# A nanobody at the strands and loops of TonB

A glutamate sits on a loop of Capnocytophaga TonB, just where the chain enters a strand. It offers a binder a negative charge, a short stretch of carbon to lean against and a backbone open to hydrogen bonding. The design work described here edited a nanobody aimed at this glutamate and the neighboring strands. All structures and binding outcomes came from computation, not measurement.

The TonB target: MKKYILILLTLLFVGFSYAQTEDKKEKTLEELIPPQFKECENINIPENKRFVCFKERLDKHVRDTFKYPEKAIKKKIVGRVDITFCINTDGTITTISVKAPHKLLENEAKRIIESLPTLIPAKDKDGKPTEVAITYPINFYLL

The starting nanobody: DVQLVESGGGLVQPGGSLRLSCAASESIISKNIMAWYRQGPGEQRELVAVILRSGSTEYADSVKGRFTISRDNAKNMVYLLMSNLRPEDTAVYYCNRVGAEPWGQGTQVTVSS

A model of the two together, with the target as the first chain:
Amino acid sequence: MKKYILILLTLLFVGFSYAQTEDKKEKTLEELIPPQFKECENINIPENKRFVCFKERLDKHVRDTFKYPEKAIKKKIVGRVDITFCINTDGTITTISVKAPHKLLENEAKRIIESLPTLIPAKDKDGKPTEVAITYPINFYLL
Amino acid sequence: DVQLVESGGGLVQPGGSLRLSCAASESIISKNIMAWYRQGPGEQRELVAVILRSGSTEYADSVKGRFTISRDNAKNMVYLLMSNLRPEDTAVYYCNRVGAEPWGQGTQVTVSS
């Protein structure tokens, strides 16, 4: 049975959020092995939980590298940024699009994502590395 | 000196269809992640659809199921087939290689009754 992996990523912070549900079960024509952080490769993780490890490490990277731009703090610039990026066949990252309310937030979101370590790329049904695109939300709120 | 020229826009009624074309001056389509973007009045340019070098495609949620990106590498063309158009699809549509500047002139799509 072939399964599509539908990755719906959302961050629930104060203010704006999108709820995600994993309601795709079944109608799948092709299955990809999802991309991985190297830390997720050597853990005894069931195949169906590999995405959970990937998402948790991606969330951790964003938290660990996040720095609210000082000019954005001074101008009280806030909002949601949606960044779409490709994980290339060699595991490197290419930024595709950044939808942001302000350039200062766009630049920070891009910096965060482009500072990701080289990942283990996704693989197609034949085990060959393939490209995937991911849209990731980053919320900028002042508390 | 790579040029990308968008065409195929116009005025269309809600529910209608259009096919946008993007002509490249050189053989670069298969070597780049290509995308369609749009910019409505007073809005930021936003991603509409992307086609990866592998040929895999992704879409903005607002157009998923209605729009289709495709390419013809031999003709150096990228296309956007837009179906079931809505007034909120009104924008200037741009084609570009991801990460590249400058932008072309774009092609206007207006959806109005």

Numbering runs sequentially along each chain, without an antibody scheme. At the start, the nanobody's CDR2 met that glutamate, Glu131, while CDR1, CDR3 and framework residues lay along the target's strand from Thr94 to Lys99. Each variant was built on, and compared with, the best design so far, called the template.

## CDR2 between the loop and the strands

The first edit, S56N, replaced a CDR2 serine that had no stable contact with TonB. Predicted binding was improved, and the variant became the template. The nanobody settled into a new position, with Asn56 hydrogen bonded to the backbone of the target's Glu131. The longer amide side chain probably spanned a gap that serine could not.

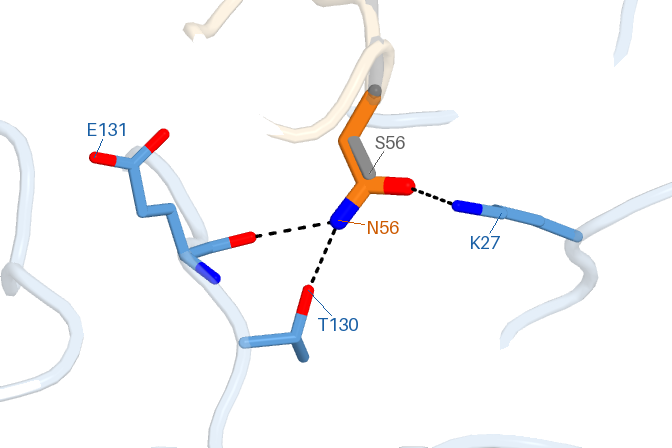
S56N near the target's Lys27, Thr130 and Glu131, with the old binder laid onto the new pose, the old side chain gray, the new one orange and target residues blue. Dashes in these pictures mark polar contacts in a single prediction; only those that persist from model to model count as bonds in the text.

V50S changed a CDR2 valine that rested against the target's Ile96. This variant was predicted to bind far more weakly. Ser50 only grazed the isoleucine, and as the binder moved, its Leu52 lost the target's Cys86 and Val132, while Asn56 lost its bond to Glu131. A small polar side chain was probably poor cover for this hydrophobic spot.

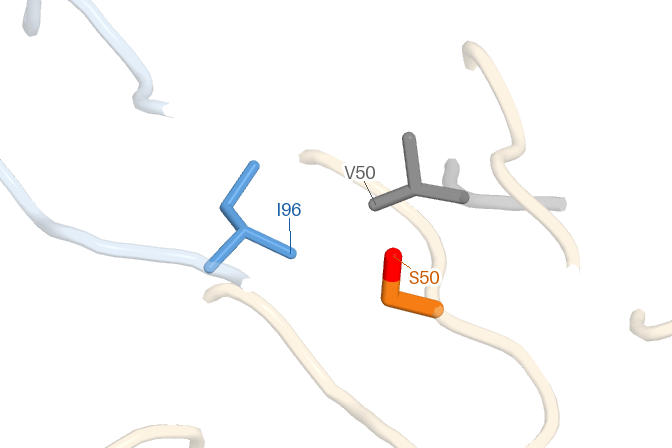
V50S beside the target's Ile96.

N56D/Y59L altered the asparagine bonded to the target's Glu131 backbone, along with a CDR2 tyrosine that had no lasting contact. The pair was far inferior by the score. Neither new residue engaged TonB, and the binder's Leu52 came away from Cys86 and Val132. Aspartate cannot donate a hydrogen bond as asparagine does, and it brings negative charge near a glutamate, though the tyrosine edit may also have contributed.

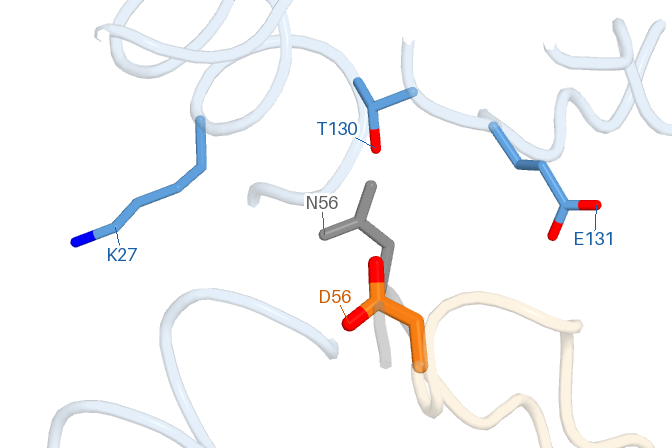
N56D with the target's Lys27, Thr130 and Glu131.

N56H exchanged the same backbone-bonded asparagine for histidine, this time alone. Predicted binding was sharply reduced. The binder shifted, and His56 found no steady partner. Histidine can donate a hydrogen bond, but its bulkier ring may not have presented the donor at a suitable angle.

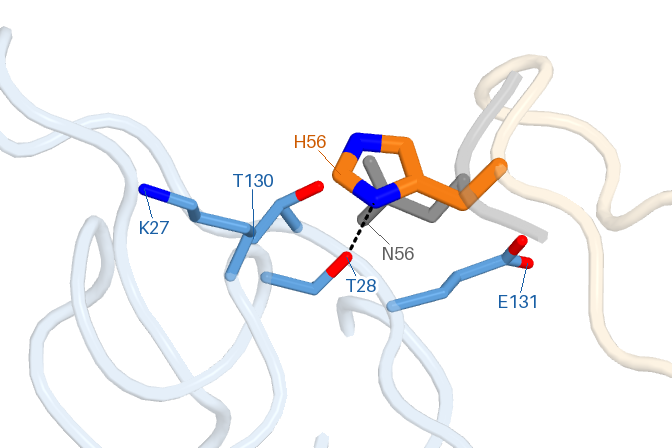
N56H near the target's Lys27, Thr28, Thr130 and Glu131.

## The strand face

In CDR1, I33V shortened an isoleucine that lay against the target's Cys86 and Thr94. The edit was computed to be unfavorable. Val33 held neither residue, and the repositioned binder lost the contact between its Leu47 and the target's Ile96, although its Glu58 gained hydrogen bonds to Thr135. Isoleucine's extra carbon seems to have been needed to reach the strands.

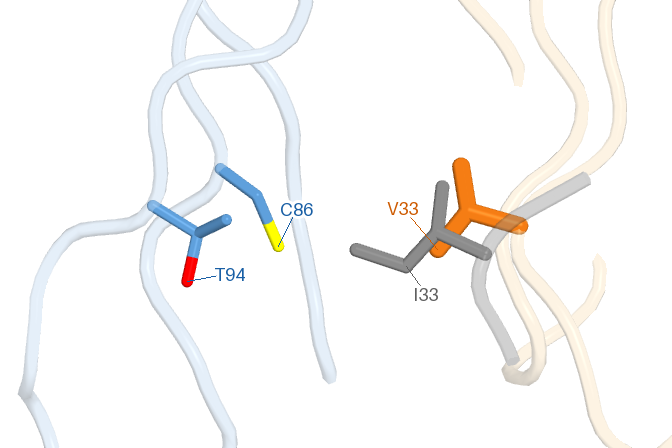
I33V facing the target's Cys86 and Thr94.

E58K reversed the charge of a CDR2 glutamate that leaned on the target's Ala133. Predicted binding was essentially unchanged, so the template was kept. With the binder reoriented, Lys58 stretched across the target's Thr84, Ala133, Ile134 and Thr135, and the binder's Ser54 nestled against Glu131. The broader contact brought no evident gain, and neither charge appeared to be preferred here.

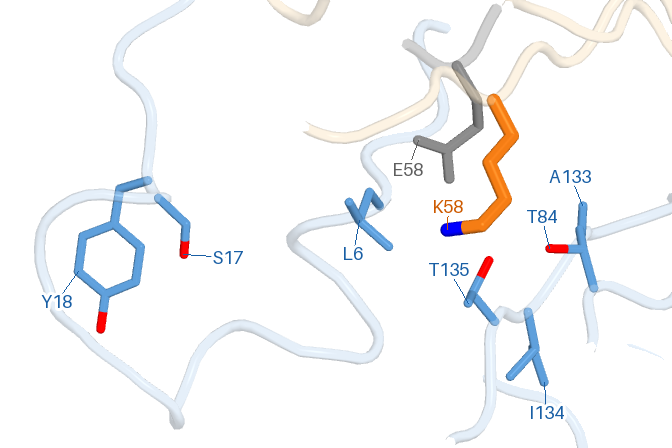
E58K with target residues including Thr84, Ala133, Ile134 and Thr135.

## The CDR2 turn and the flanking strands

S54T added a methyl group to a serine whose backbone was hydrogen bonded to the target's Glu131. The variant was predicted to bind more tightly and took over as the template. Thr54 kept that bond, formed another to the target's Thr130 and fitted against Thr130 and Glu131. Its branched side chain probably supplied packing surface while holding the hydroxyl in a useful orientation.

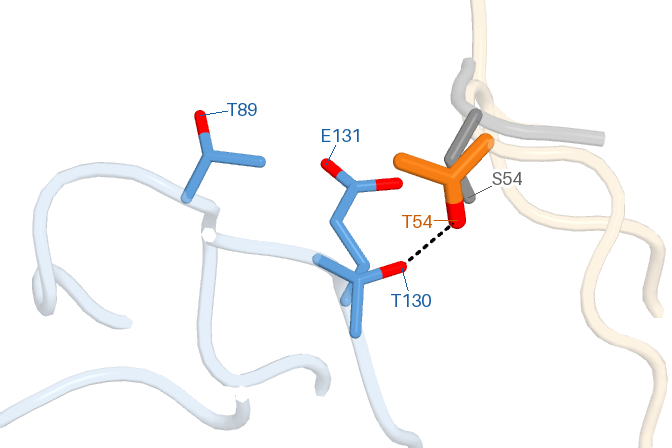
S54T beside the target's Thr89, Thr130 and Glu131.

E58A/G99N trimmed the glutamate resting on the target's Ala133 and gave a side chain to a CDR3 glycine with no persistent contact. The result was superior by the score, and both edits were carried forward. Ala58 only brushed Ala133, while the binder's Asn99 hydrogen bonded to the backbone of the target's Thr95. In the adjusted pose, Thr54 also gained a bond to the Glu131 backbone. The new CDR3 anchor is a plausible explanation, but neither edit was tested alone.

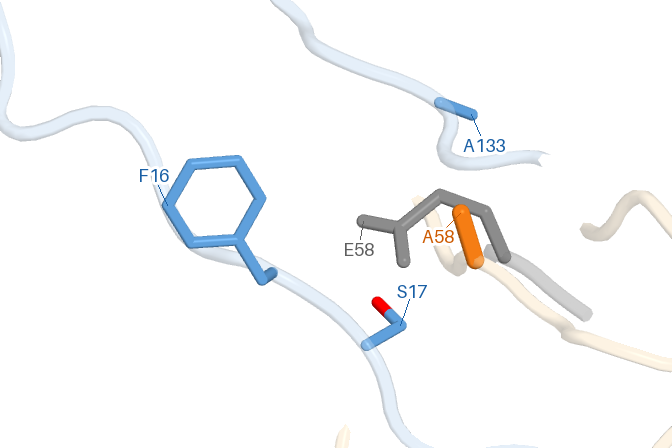
E58A near the target's Phe16, Ser17 and Ala133.

R53N/G55Y changed a well-connected arginine and a glycine that made no steady contact. Arg53 had hydrogen bonded to the target's Asn88 and held Glu131 through a salt bridge, packing and a bond from its own backbone. Predicted binding was much weaker. The complex could not be modelled reliably, leaving no new contacts to interpret. Losing the arginine's charge and reach could account for this, as could forcing tyrosine into a turn that may need glycine's flexibility.

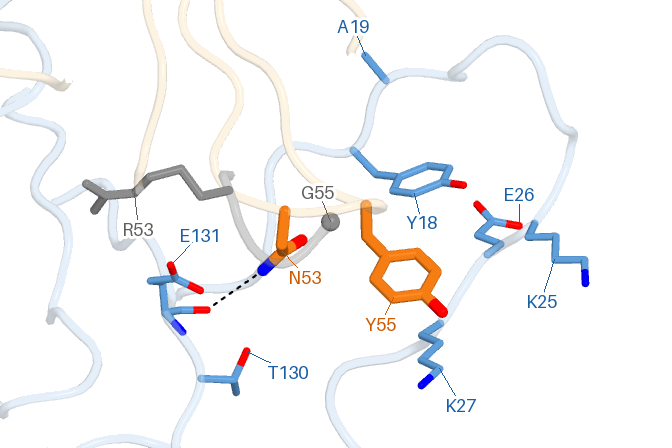
R53N/G55Y with target residues including Tyr18, Lys27, Thr130 and Glu131.

L52I swapped isomers at a leucine nestled among the target's Cys86, Glu131, Val132 and Ala133. The edit was computed to be strongly unfavorable, and the binder's placement became uncertain. Isoleucine branches closer to the backbone than leucine, so this position may depend on shape as well as hydrophobicity.

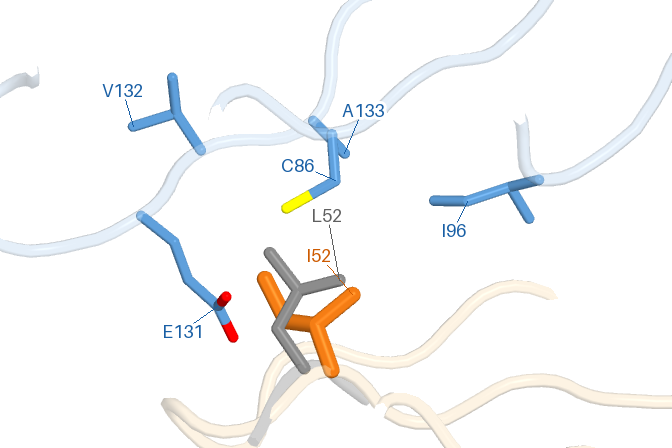
L52I among the target's Cys86, Ile96, Glu131, Val132 and Ala133.

N56S restored the original serine in place of an asparagine that by now bonded to the target's Thr130 as well as the Glu131 backbone. Predicted binding was greatly reduced. Ser56 made no lasting contact, and as the binder moved, Thr54 lost its hold on Thr130 and its bond to the Glu131 backbone. The asparagine apparently helped keep its neighbor seated on the loop.

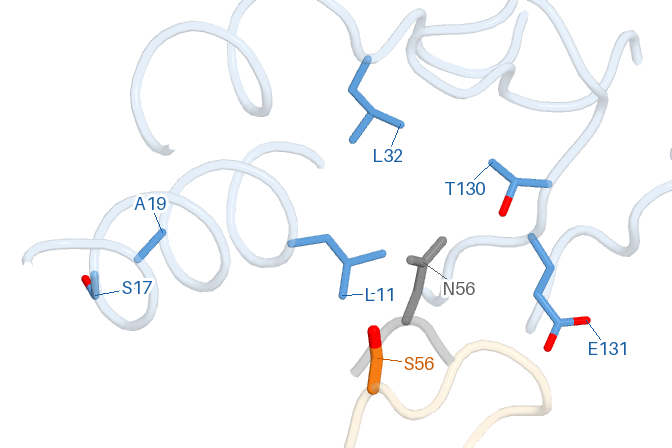
N56S with target residues including Ser17, Thr130 and Glu131.

## The hydrophobic patch around Cys86

I33T/L52F altered two binder residues that shared the target's Cys86. Ile33 also touched Thr94, and Leu52 touched Glu131, Val132 and Ala133. This variant was far inferior by the score and yielded no dependable model of the complex. A shorter, more polar residue on one side and a larger ring on the other may each have disturbed the patch.

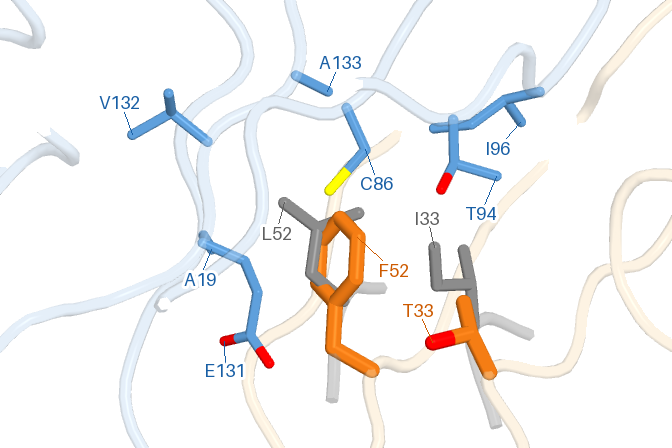
I33T/L52F around target residues including Cys86, Thr94, Val132 and Ala133.

L52F was then tried alone, replacing the leucine between the target's Cys86 and the stretch from Glu131 to Ala133. It was predicted to bind much more weakly, so this edit could do heavy damage without I33T. Phe52 kept Cys86 and Glu131 but lost Val132 and Ala133. In the displaced binder, Thr54 and Asn56 formed new bonds to Glu131, and Asn56 met the target's Tyr18. However, the binder's Glu46, Leu47 and Val50 parted from the target's Lys99, Thr84 and Ile96, respectively. The ring probably did not fit the space that leucine filled and pushed the nanobody off the strands.

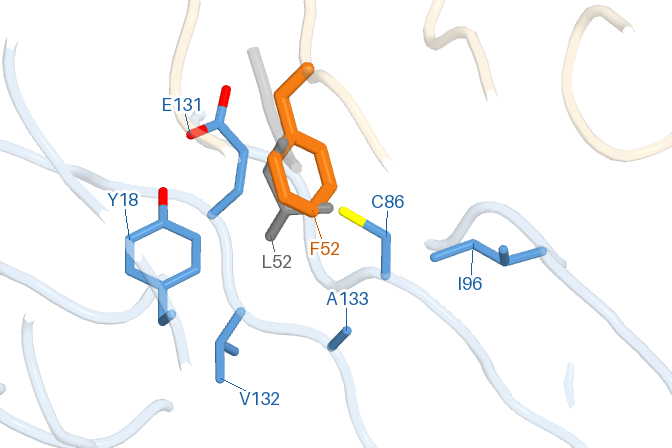
L52F with the target's Tyr18, Cys86, Ile96, Glu131, Val132 and Ala133.

## Along Thr130 and Glu131

N56G removed the side chain that hydrogen bonded to the target's Thr130 and Glu131 backbone. Predicted binding was weaker. Gly56 had no stable partner, and the binder slid, separating its Leu47 from Thr84 and its Thr54 from close packing with Thr130. Thr54 did gain a hydrogen bond to Glu131, which may have softened the loss of the amide.

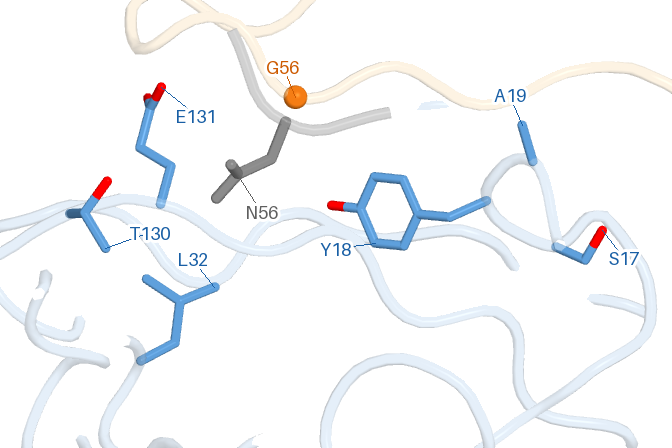
N56G with target residues including Ala19, Thr130 and Glu131.

N56A put a methyl group in place of the same amide and its bonds to the target's loop. The edit was computed to be highly unfavorable. In an altered pose, Ala56 touched the target's Ala19 instead, while the binder's Thr54 let go of Thr130 and its Leu47 left Thr84. A methyl group cannot hydrogen bond, and the new nonpolar contact was evidently a poor substitute.

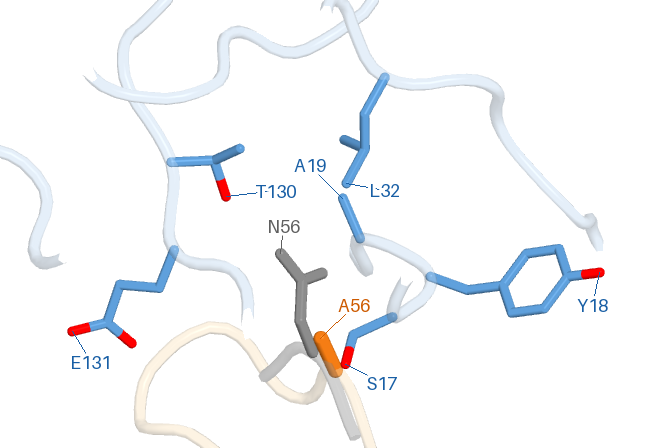
N56A with target residues including Tyr18, Ala19, Thr130 and Glu131.

R53I replaced the arginine that linked the target's Asn88 and Glu131. The variant was predicted to bind far more weakly, and no trustworthy arrangement emerged. Isoleucine's side chain can form neither a salt bridge nor a hydrogen bond. Together with R53N/G55Y, this suggested that the site favors a long, positively charged residue here.

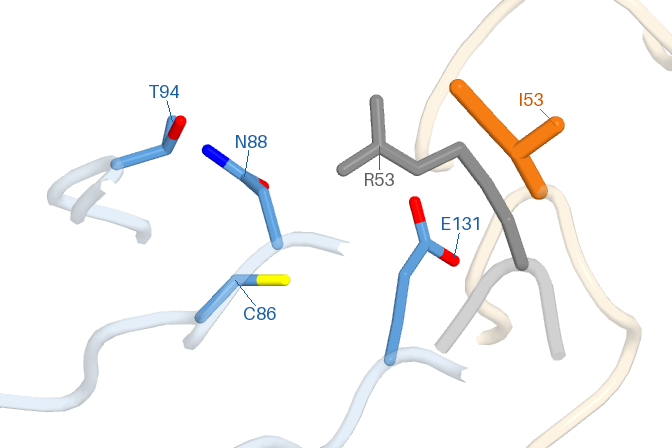
R53I near the target's Cys86, Asn88, Thr94 and Glu131.

N56T/T57N changed the asparagine bonded to the target's Thr130 and Glu131, plus a threonine that skimmed the target's Ser17. Predicted binding was reduced by a wide margin. The binder moved, leaving Thr56 in only faint contact with the loop and Asn57 without a steady partner. Thr54 lost Thr130 and its bond to the Glu131 backbone. The pattern resembled N56S, suggesting another side chain too short for the gap, though T57N may share the blame.

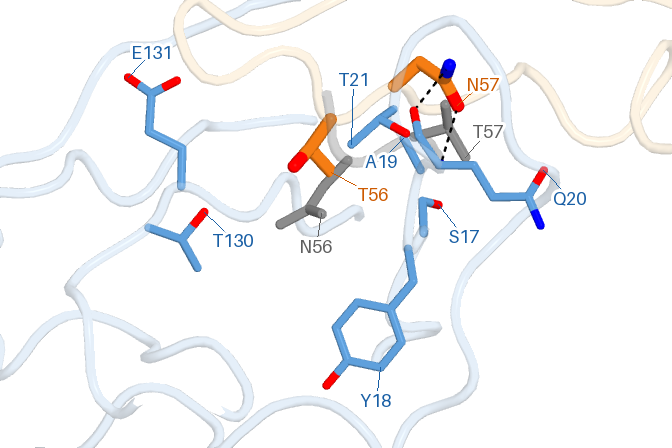
N56T/T57N with target residues including Ser17, Thr130 and Glu131.

## What TonB asks of a binder

The best design was S54T/S56N/E58A/G99N, which had a confidently modelled interface and was predicted to bind far more tightly than the starting nanobody.

Its sequence: DVQLVESGGGLVQPGGSLRLSCAASESIISKNIMAWYRQGPGEQRELVAVILRTGNTAYADSVKGRFTISRDNAKNMVYLLMSNLRPEDTAVYYCNRVNAEPWGQGTQVTVSS

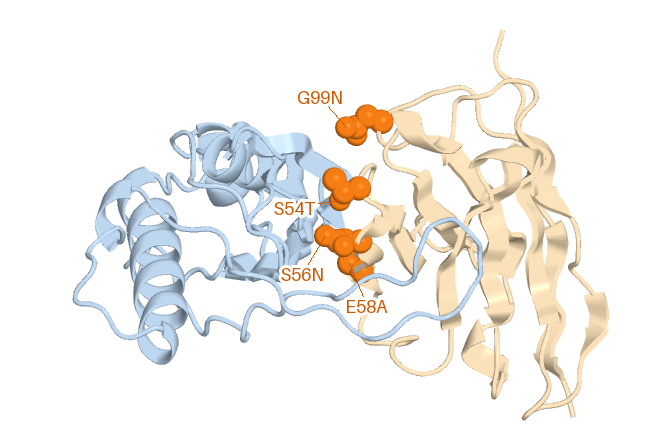
The whole final complex, with the target pale blue, the binder pale orange and the side chains that differ from the start as orange spheres.

At the target's Thr130 and Glu131, the predictions favor precisely placed polar groups from CDR2. Arg53 supplies positive charge and reaches Asn88, Thr54 combines a hydroxyl with packing surface, and Asn56 offers an amide to the loop. Every variant that replaced Asn56 or Arg53 was predicted to bind more weakly.

On the strands, the predictions favor aliphatic side chains of the right shape: binder Ile33 against Cys86 and Thr94, Val50 against Ile96, and Leu52 between Cys86, Val132 and Ala133. The binder's Leu47 and Val98 also cover Ile96, while its Glu46 pairs with the target's Lys99 and its Gln44 bonds to the Ala100 backbone, though none of these was edited. Binder position 58 appears tolerant, and an amide at binder position 99 can reach the Thr95 backbone, a feature supported only by a paired edit.

The predictions argue against shortening the hydrophobic side chains at 33 and 50, adding bulk or moving the branch at 52, removing the charge at 53, and giving up the amide at 56.